The target is a methyltransferase from Bacillaceae.

Target sequence: MSCSNSFAFFYYNIWNFYQHLSNGGKLIIDIFLQTDLTKDKVSTRTCETSKSDMIILESKLVKVDYINQYTISHHRYVKRRNGNLIQTELEQFPLRWYGIEEFKMLLEQIGFEDIVISADYQYGKYPTEPNQTITFEAVANKK

Starting binder sequence: MSIKEEFLKELYKKPIKEYQKRAKKSKKPKIVVLPDKDEGPRVIAFNKKGNIVQIFPFEGGKPILPKLK

Structure prediction before any mutation:
Amino acid sequence: MSCSNSFAFFYYNIWNFYQHLSNGGKLIIDIFLQTDLTKDKVSTRTCETSKSDMIILESKLVKVDYINQYTISHHRYVKRRNGNLIQTELEQFPLRWYGIEEFKMLLEQIGFEDIVISADYQYGKYPTEPNQTITFEAVANKK
Amino acid sequence: MSIKEEFLKELYKKPIKEYQKRAKKSKKPKIVVLPDKDEGPRVIAFNKKGNIVQIFPFEGGKPILPKLK
């Protein structure tokens, strides 16, 4: 079963957040711009979950759809205990990306107000580089 | 627990603690979406007391969103 990446599905999720926040509730959401999408690129991320346990995530980018703004990656999780391989898990992982002003317009259309866009967690400082983390803070001002 | 869930638990451990501290100061409900380049967004719902009500994936999951007061 594939995950939906349609704009309508994404809109529904953000709209649903708005509906479930009471007056003055806040949405805080980070996004990343997709600036270096090389098909078949493999990346690795490691997490020590205890003194004896390590989990390694290997991710291969298998599809990039620039028109619909999503990627599909194949993920491989490997758990090692004291250096020994003890378990492996596989998944197919879709991920959408968004433009900064595209996402701002979506939030405004749903009804969010007082939208603040911040780069690298510096409140109110608009992004100047594509590799920065972009945070939206928005208020559900309900009547 | 799956390896993925164990990985995500450790990955989000610090951000969850930080946002919970901020949520307790806010006294308003919050929905926080934590990004990850490899795992996609994770959604954390806080009530107005700053308590975590739910943690769920943004994509591929069906959230159970209680009324956030």
């Amino acid at each position: 079963m594939s995950c939906s990446n349609s704009f309508a599905f994404f809109y529904y999720n953000i709209w649903n957040f708005y509906q479930h926040l009471s007056n003055g509730g806040k949405l805080i959401i980070d996004i990343f711009l997709q600036t270096d999408l090389t098909k078949d690129k493999v990346s690795t991320r490691t997490c020590e979950t205890s003194k004896s346990d390590m989990i390694i995530l290997e991710s291969k980018l298998v599809k990039v759809d620039y028109i619909n703004q999503y990627t599909i990656s194949h993920h491989r999780y490997v758990k090692r205990r004291n250096g020994n391989l003890i378990q492996t898990e596989l998944e197919q992982f879709p991920l959408r990306w968004y433009g900064i002003e595209e996402f701002k317009m979506l939030l405004e259309q749903i009804g969010f107000e007082d939208i603040v866009i911040s780069a690298d967690y510096q409140y109110g400082k608009y992004p100047t580089e594509p590799n920065q983390t972009i945070t939206f803070e928005a208020v559900a001002n309900k009547k | 627990m799956s390896i993925k869930e164990e990985f995500l638990k450790e990955l989000y451990k610090k951000p969850i603690k930080e946002y919970q501290k901020r949520a307790k100061k806010s006294k308003k409900p919050k929905i926080v979406v934590l990004p990850d380049k490899d795992e996609g967004p994770r959604v954390i719902a806080f009530n107005k007391k700053g308590n975590i009500v739910q943690i769920f994936p943004f994509e591929g999951g069906k959230p159970i969103l209680p009324k956030l007061k």

Every structure and effect reported here comes from computational modelling rather than measurement.

The first variant changes binder Glu59, a loop residue with no lasting target contact, to Asp. Should the binder carry this mutation, its predicted affinity will hold steady. Asp59 also finds no partner, so shortening the acid appears to matter little.

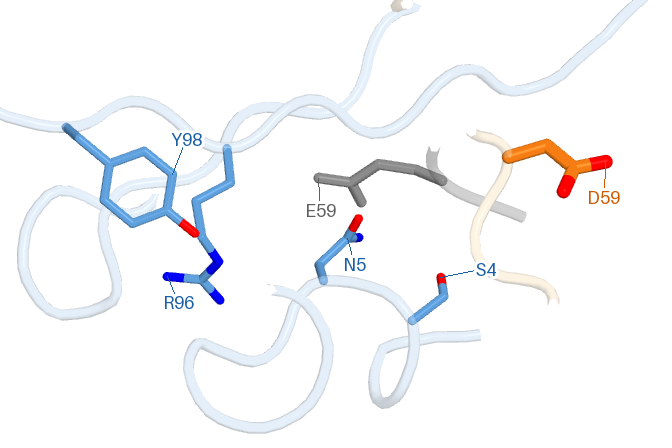
Glu59 to Asp near target Arg96 and Tyr98, with the old side chain gray, the new one orange and target residues blue. Dashes in these pictures mark polar contacts in a single prediction; the discussion ignores those that don't recur across predictions.

The next variant combines Glu6 to Arg with Leu65 to Tyr. Glu6, in the binder's helix, hydrogen-bonds to target Thr49 and pairs with Lys79, but lies near the like-charged Asp53; Leu65, in a loop, rests on target Phe17 and His20. With both mutations, the modelled grip is about the same. Arg6 loses the salt bridge and brings a positive charge near Lys79, while Tyr65 adds contacts with target Asn13 and Asn16. Loss and gain may cancel.

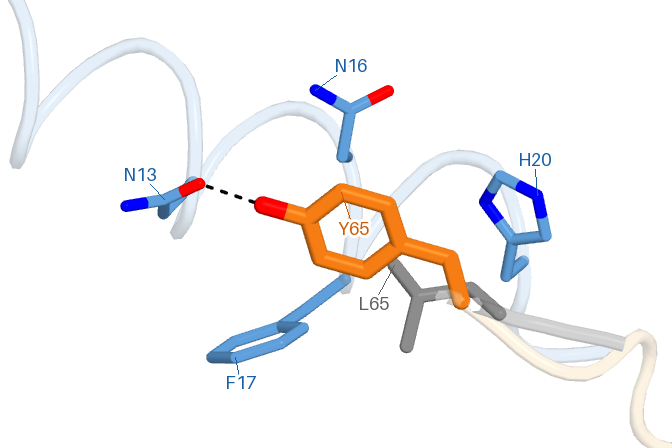
Leu65 to Tyr beside target Asn13, Asn16, Phe17 and His20.

Glu10 to Gln is paired with Pro29 to Met. Helical Glu10 touches target Cys47 and Thr49, and the loop residue Pro29 packs against target Leu21 and Gly25 while bonding to the Lys26 backbone. The pair probably makes no difference to predicted binding. Gln10 retains Cys47 and Met29 only grazes its neighbours, suggesting that the lost contacts contribute little.

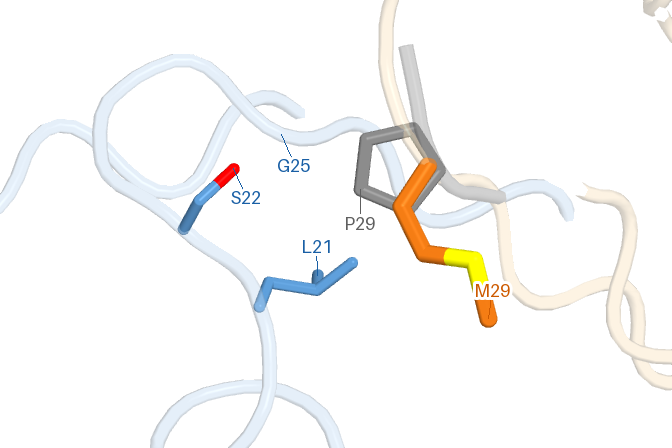
Pro29 to Met beside target Leu21, Ser22 and Gly25.

Val32 to Phe alters a binder strand residue lying against target Ile28, and Leu65 to Gln replaces the side chain on target Phe17 and His20. Should the binder carry both, its affinity is expected to stay level. Phe32 keeps Ile28, but Gln65 disengages, and binder Phe56 and Phe58 leave Phe17. The contacts do not explain why this costs so little.

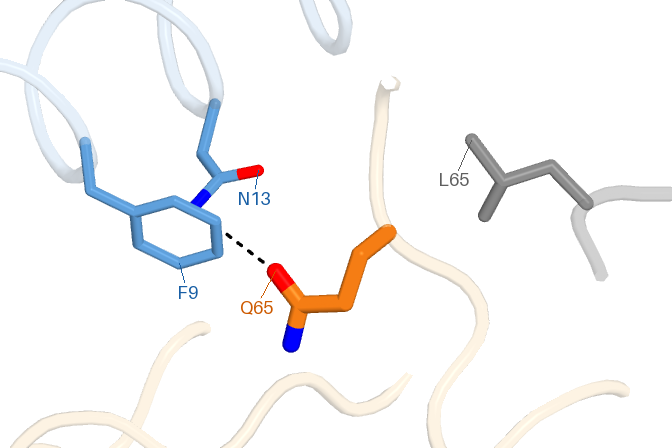
Leu65 to Gln near target Phe9 and Asn13, with the old binder laid onto the new pose.

Tyr19 to Ile replaces a helix residue touching target Ile28, while Glu59 to Ala trims the unengaged loop acid. With these mutations, the binder is predicted to hold the target much as before. Neither new residue makes a steady contact, so the ring at position 19 seems dispensable.

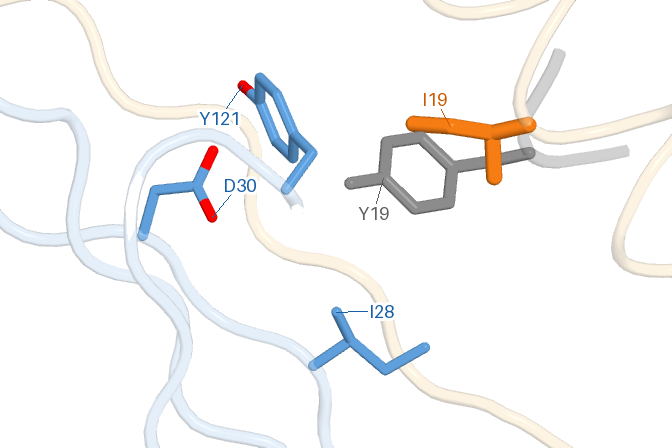
Tyr19 to Ile near target Ile28, Asp30 and Tyr121.

Lys30 to Trp accompanies Glu59 to Lys. Lys30, on the binder's first strand, only brushes target Leu21, Lys26 and Ile28, and Glu59 has no partner. The combination probably leaves modelled binding unchanged. Trp30 settles against Lys26 and Ile28, perhaps offset by binder Val32 losing Ile28 and Phe56 losing Phe17. Lys59 remains unengaged.

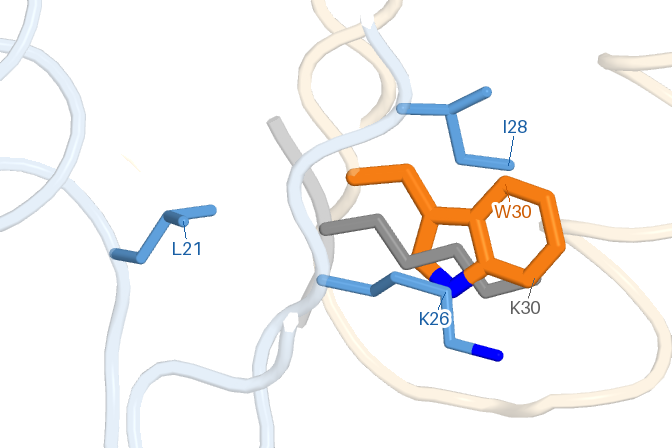
Lys30 to Trp beside target Leu21, Lys26 and Ile28.

Glu39 to Val changes a loop residue that hydrogen-bonds to target Tyr77 but sits close to the acidic Glu91. Should the binder carry Val39, its predicted affinity will rise, and this variant becomes the current lead. The valine only lightly touches target Leu57, Tyr77 and Phe93. Removing a repelled charge from largely nonpolar surroundings is likely worth more than the lost hydrogen bond.

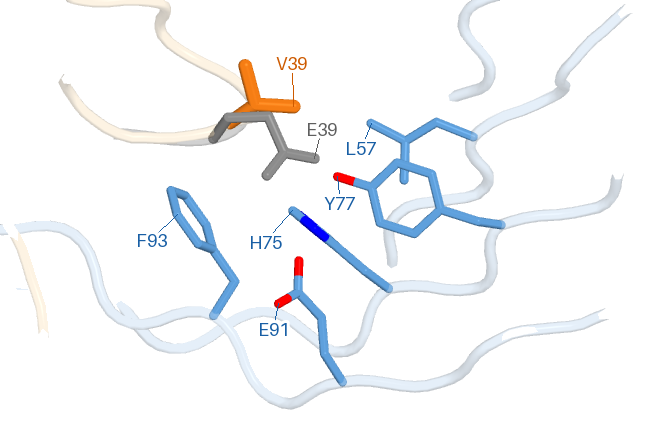
Glu39 to Val among target Leu57, His75, Tyr77, Glu91 and Phe93.

Glu6 to Ser shortens the helix residue that contacts target Thr49, Ile55 and Lys79 near Asp53. With Ser6, the computed grip is about the same as the current lead's. Serine scarcely reaches Thr49 and Ile55, and the glutamate's attraction to Lys79 may have been balanced by repulsion from Asp53.

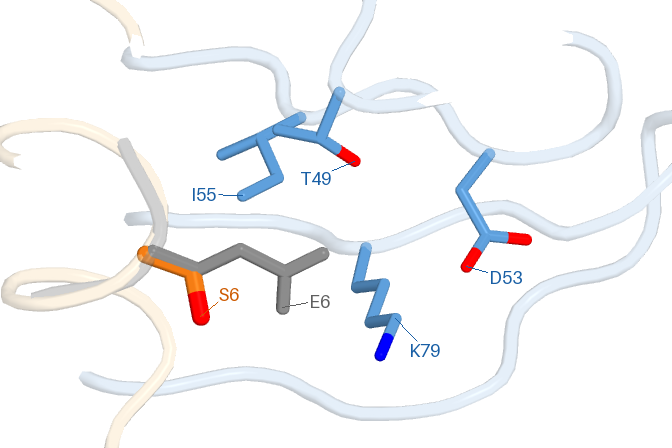
Glu6 to Ser near target Thr49, Asp53, Ile55 and Lys79.

Asp38 to Pro is combined with Leu65 to Tyr. The loop residue Asp38 forms a salt bridge with target Arg45 and a backbone hydrogen bond to His75, while Leu65 now touches only target His20. The pair probably impairs binding in the model and is not kept. Pro38 retains the His75 bond but trades Arg45 for packing on Leu57, and Tyr65 spreads over target Asn16, Phe17 and His20. Since Tyr65 was tolerated earlier, suspicion falls on proline, which removes a charge and stiffens the loop, although neither mutation is tested alone.

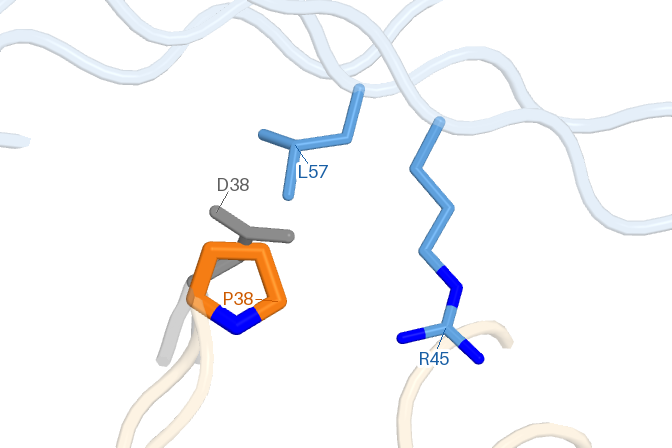
Asp38 to Pro beside target Arg45 and Leu57.

Tyr19 to Phe removes the hydroxyl from the ring resting on target Ile28. Should the binder carry Phe19, its affinity is predicted to stay where it is. The ring still meets Ile28, so the hydroxyl apparently adds little.

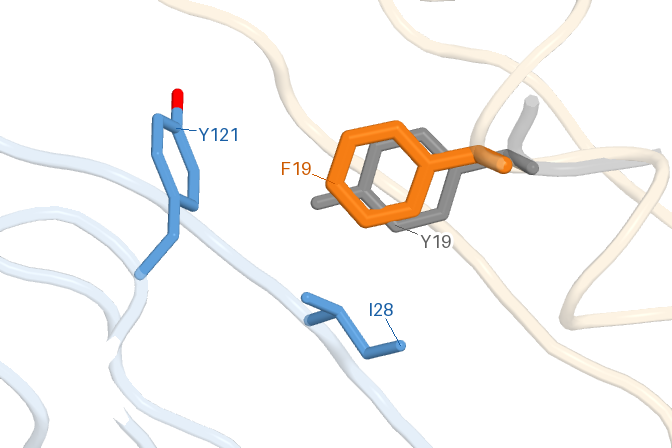
Tyr19 to Phe beside target Ile28 and Tyr121.

Lys28 to Ile and Pro63 to Ala alter two binder loops, where Lys28 touches target Gly24 and Pro63 grazes target Asn16 and Phe17. With both, the binder is predicted to grip better, and they join Val39 in the current lead. Binder Ile28 packs against target Lys26, Ala63 hardly reaches Asn16, and binder Leu65 regains a backbone hydrogen bond to His20. Removing a positive charge near Lys26 could help, as could freeing the other loop, but the effects cannot be separated.

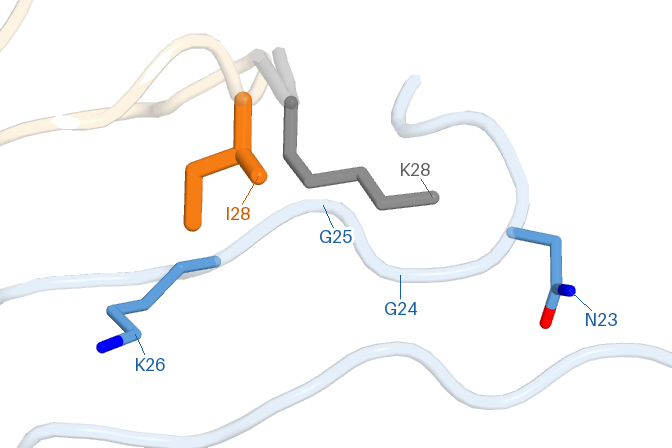
Lys28 to Ile beside target Asn23, Gly24, Gly25 and Lys26.

Val32 to Ala comes with Leu68 to Lys. Val32 lies against target Ile28, and Leu68, in the binder's tail, makes backbone hydrogen bonds with target His20 and Ser22. These mutations probably weaken predicted binding and are set aside. Ala32 barely reaches Ile28, and Lys68 loses the backbone bonds in a shifted pose. Either thinner packing or a released tail could be responsible.

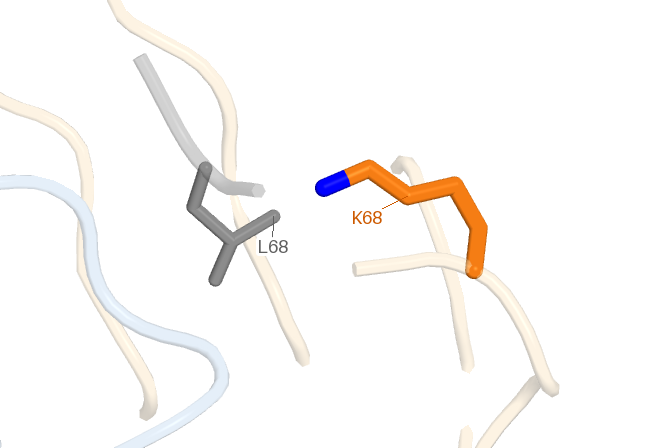
Leu68 to Lys, with the old binder laid onto the new pose and no target residue close enough to draw.

Leu68 to Phe changes, on its own, the residue bonded to target His20 and Ser22. Should the binder carry Phe68, its predicted affinity will fall, so leucine stays. The ring packs against His20, but the backbone bonds disappear, as they did with lysine. Leucine's shape seems to let the tail lie where those bonds can form.

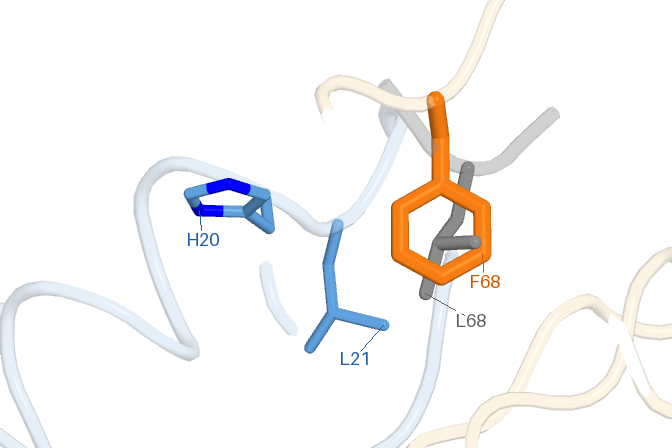
Leu68 to Phe beside target His20 and Leu21.

Pro35 to Ala is paired with Leu65 to Val. Pro35, just past the binder's first strand, packs against target Asp30 and Phe32, while Leu65 touches and bonds to target His20. With this pair, the modelled grip improves, and both enter the current lead. Ala35 keeps its packing and adds a backbone hydrogen bond to Asp30, plausibly because alanine has the amide hydrogen that proline lacks. Val65 preserves the His20 contacts, and binder Arg22 gains a salt bridge with target Glu137. Neither mutation can be credited alone.

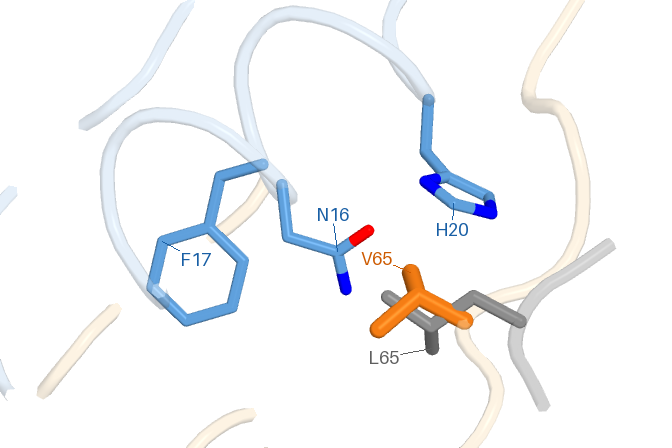
Leu65 to Val beside target Asn16, Phe17 and His20.

Asp36 to Lys reverses the charge of a loop residue salt-bridged to target Arg45. This probably improves binding, according to the model, and Lys36 joins the current lead. Lysine packs along Arg45, binder Lys37 gains a backbone hydrogen bond to it, and binder Asp38 leaves it to bond with target Ser43. Charge alone would suggest the opposite outcome, so the gain likely comes from the loop settling into a better fit.

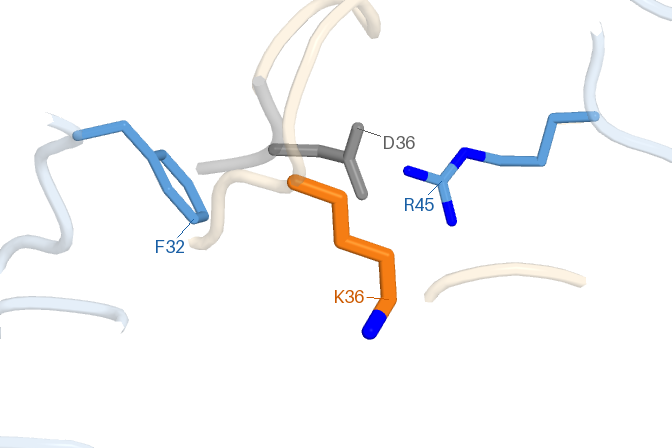
Asp36 to Lys beside target Phe32 and Arg45.

Phe7 to Met is combined with Lys30 to His. Helical Phe7 sits among target Arg45, Cys47, Ile55, Leu57 and Tyr77, and Lys30 now touches target Ile28. Should the binder carry both, its computed affinity will hold steady. Met7 keeps the same neighbours, suggesting that a flexible hydrophobic chain can replace the ring, and His30 adds contact with target Lys26.

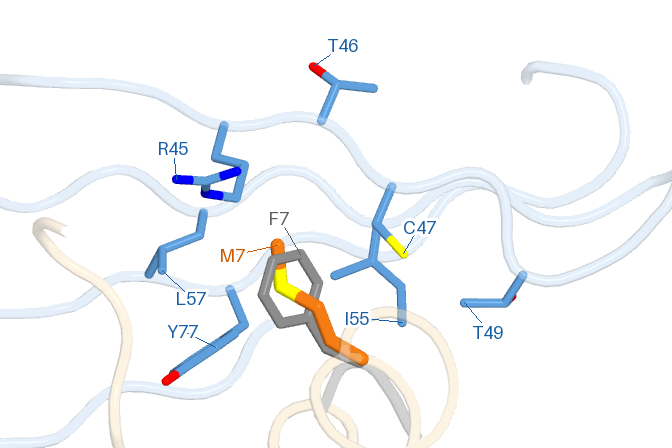
Phe7 to Met among target Arg45, Cys47, Ile55, Leu57 and Tyr77.

Lys30 to His is also made alone, at the strand position touching target Ile28. With His30, the predicted grip is again about the same. Its added contact with Lys26 brings no evident benefit, which implies that Met7 was itself roughly neutral.

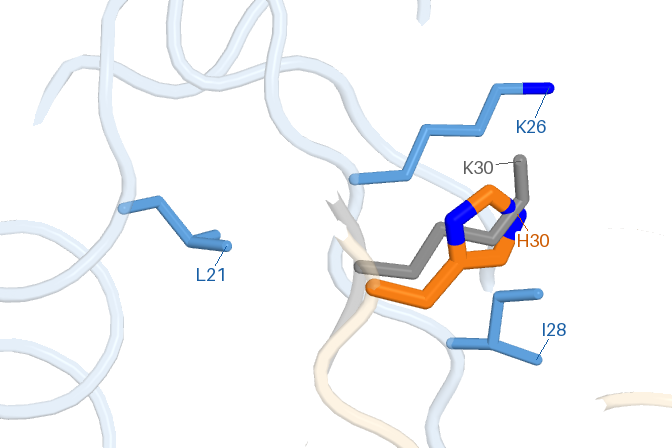
Lys30 to His beside target Leu21, Lys26 and Ile28.

The best design overall carries Lys28 to Ile, Pro35 to Ala, Asp36 to Lys, Glu39 to Val, Pro63 to Ala and Leu65 to Val. It is predicted to bind far better than the starting binder, with a confidently modelled interface.

Final binder sequence: MSIKEEFLKELYKKPIKEYQKRAKKSKIPKIVVLAKKDVGPRVIAFNKKGNIVQIFPFEGGKAIVPKLK

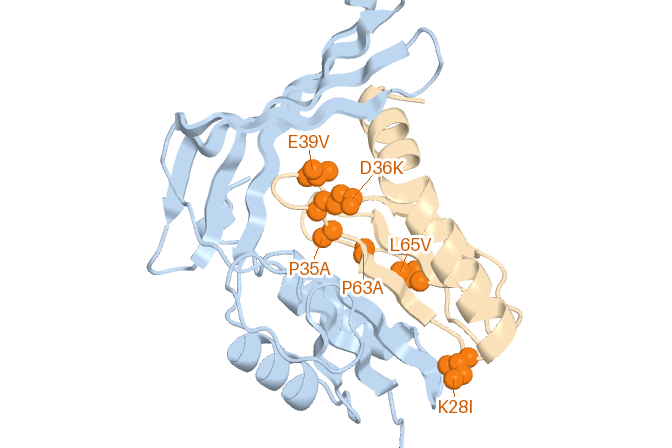
The final complex, with the target pale blue, the binder pale orange and the side chains that differ from the start as orange spheres.

The predictions favor a binder that pairs its strand with the backbone of target Lys26, Ile28 and Asp30, with hydrophobic binder residues Ile31, Val33 and Phe58 around target Phe17. On the helix, Ile3 and either Phe or Met at position 7 cover target Ile55 and Tyr77, while Lys4 pairs with target Glu91. Of these binder positions only 7 is varied, so the others are supported by structure alone.

In the loops, the predictions favor a small nonpolar residue at binder position 39, lysine at 36 alongside target Arg45, and leucine at 68, where the backbone meets target His20 and Ser22. Ile28 with Ala63, and Ala35 with Val65, are favored as pairs, while binder positions 6, 19, 30 and 59 accept varied side chains. The changes to avoid are an acid at 39 near target Glu91, replacements at 68 that break its backbone bonds and, less certainly, proline at 38 or alanine at 32.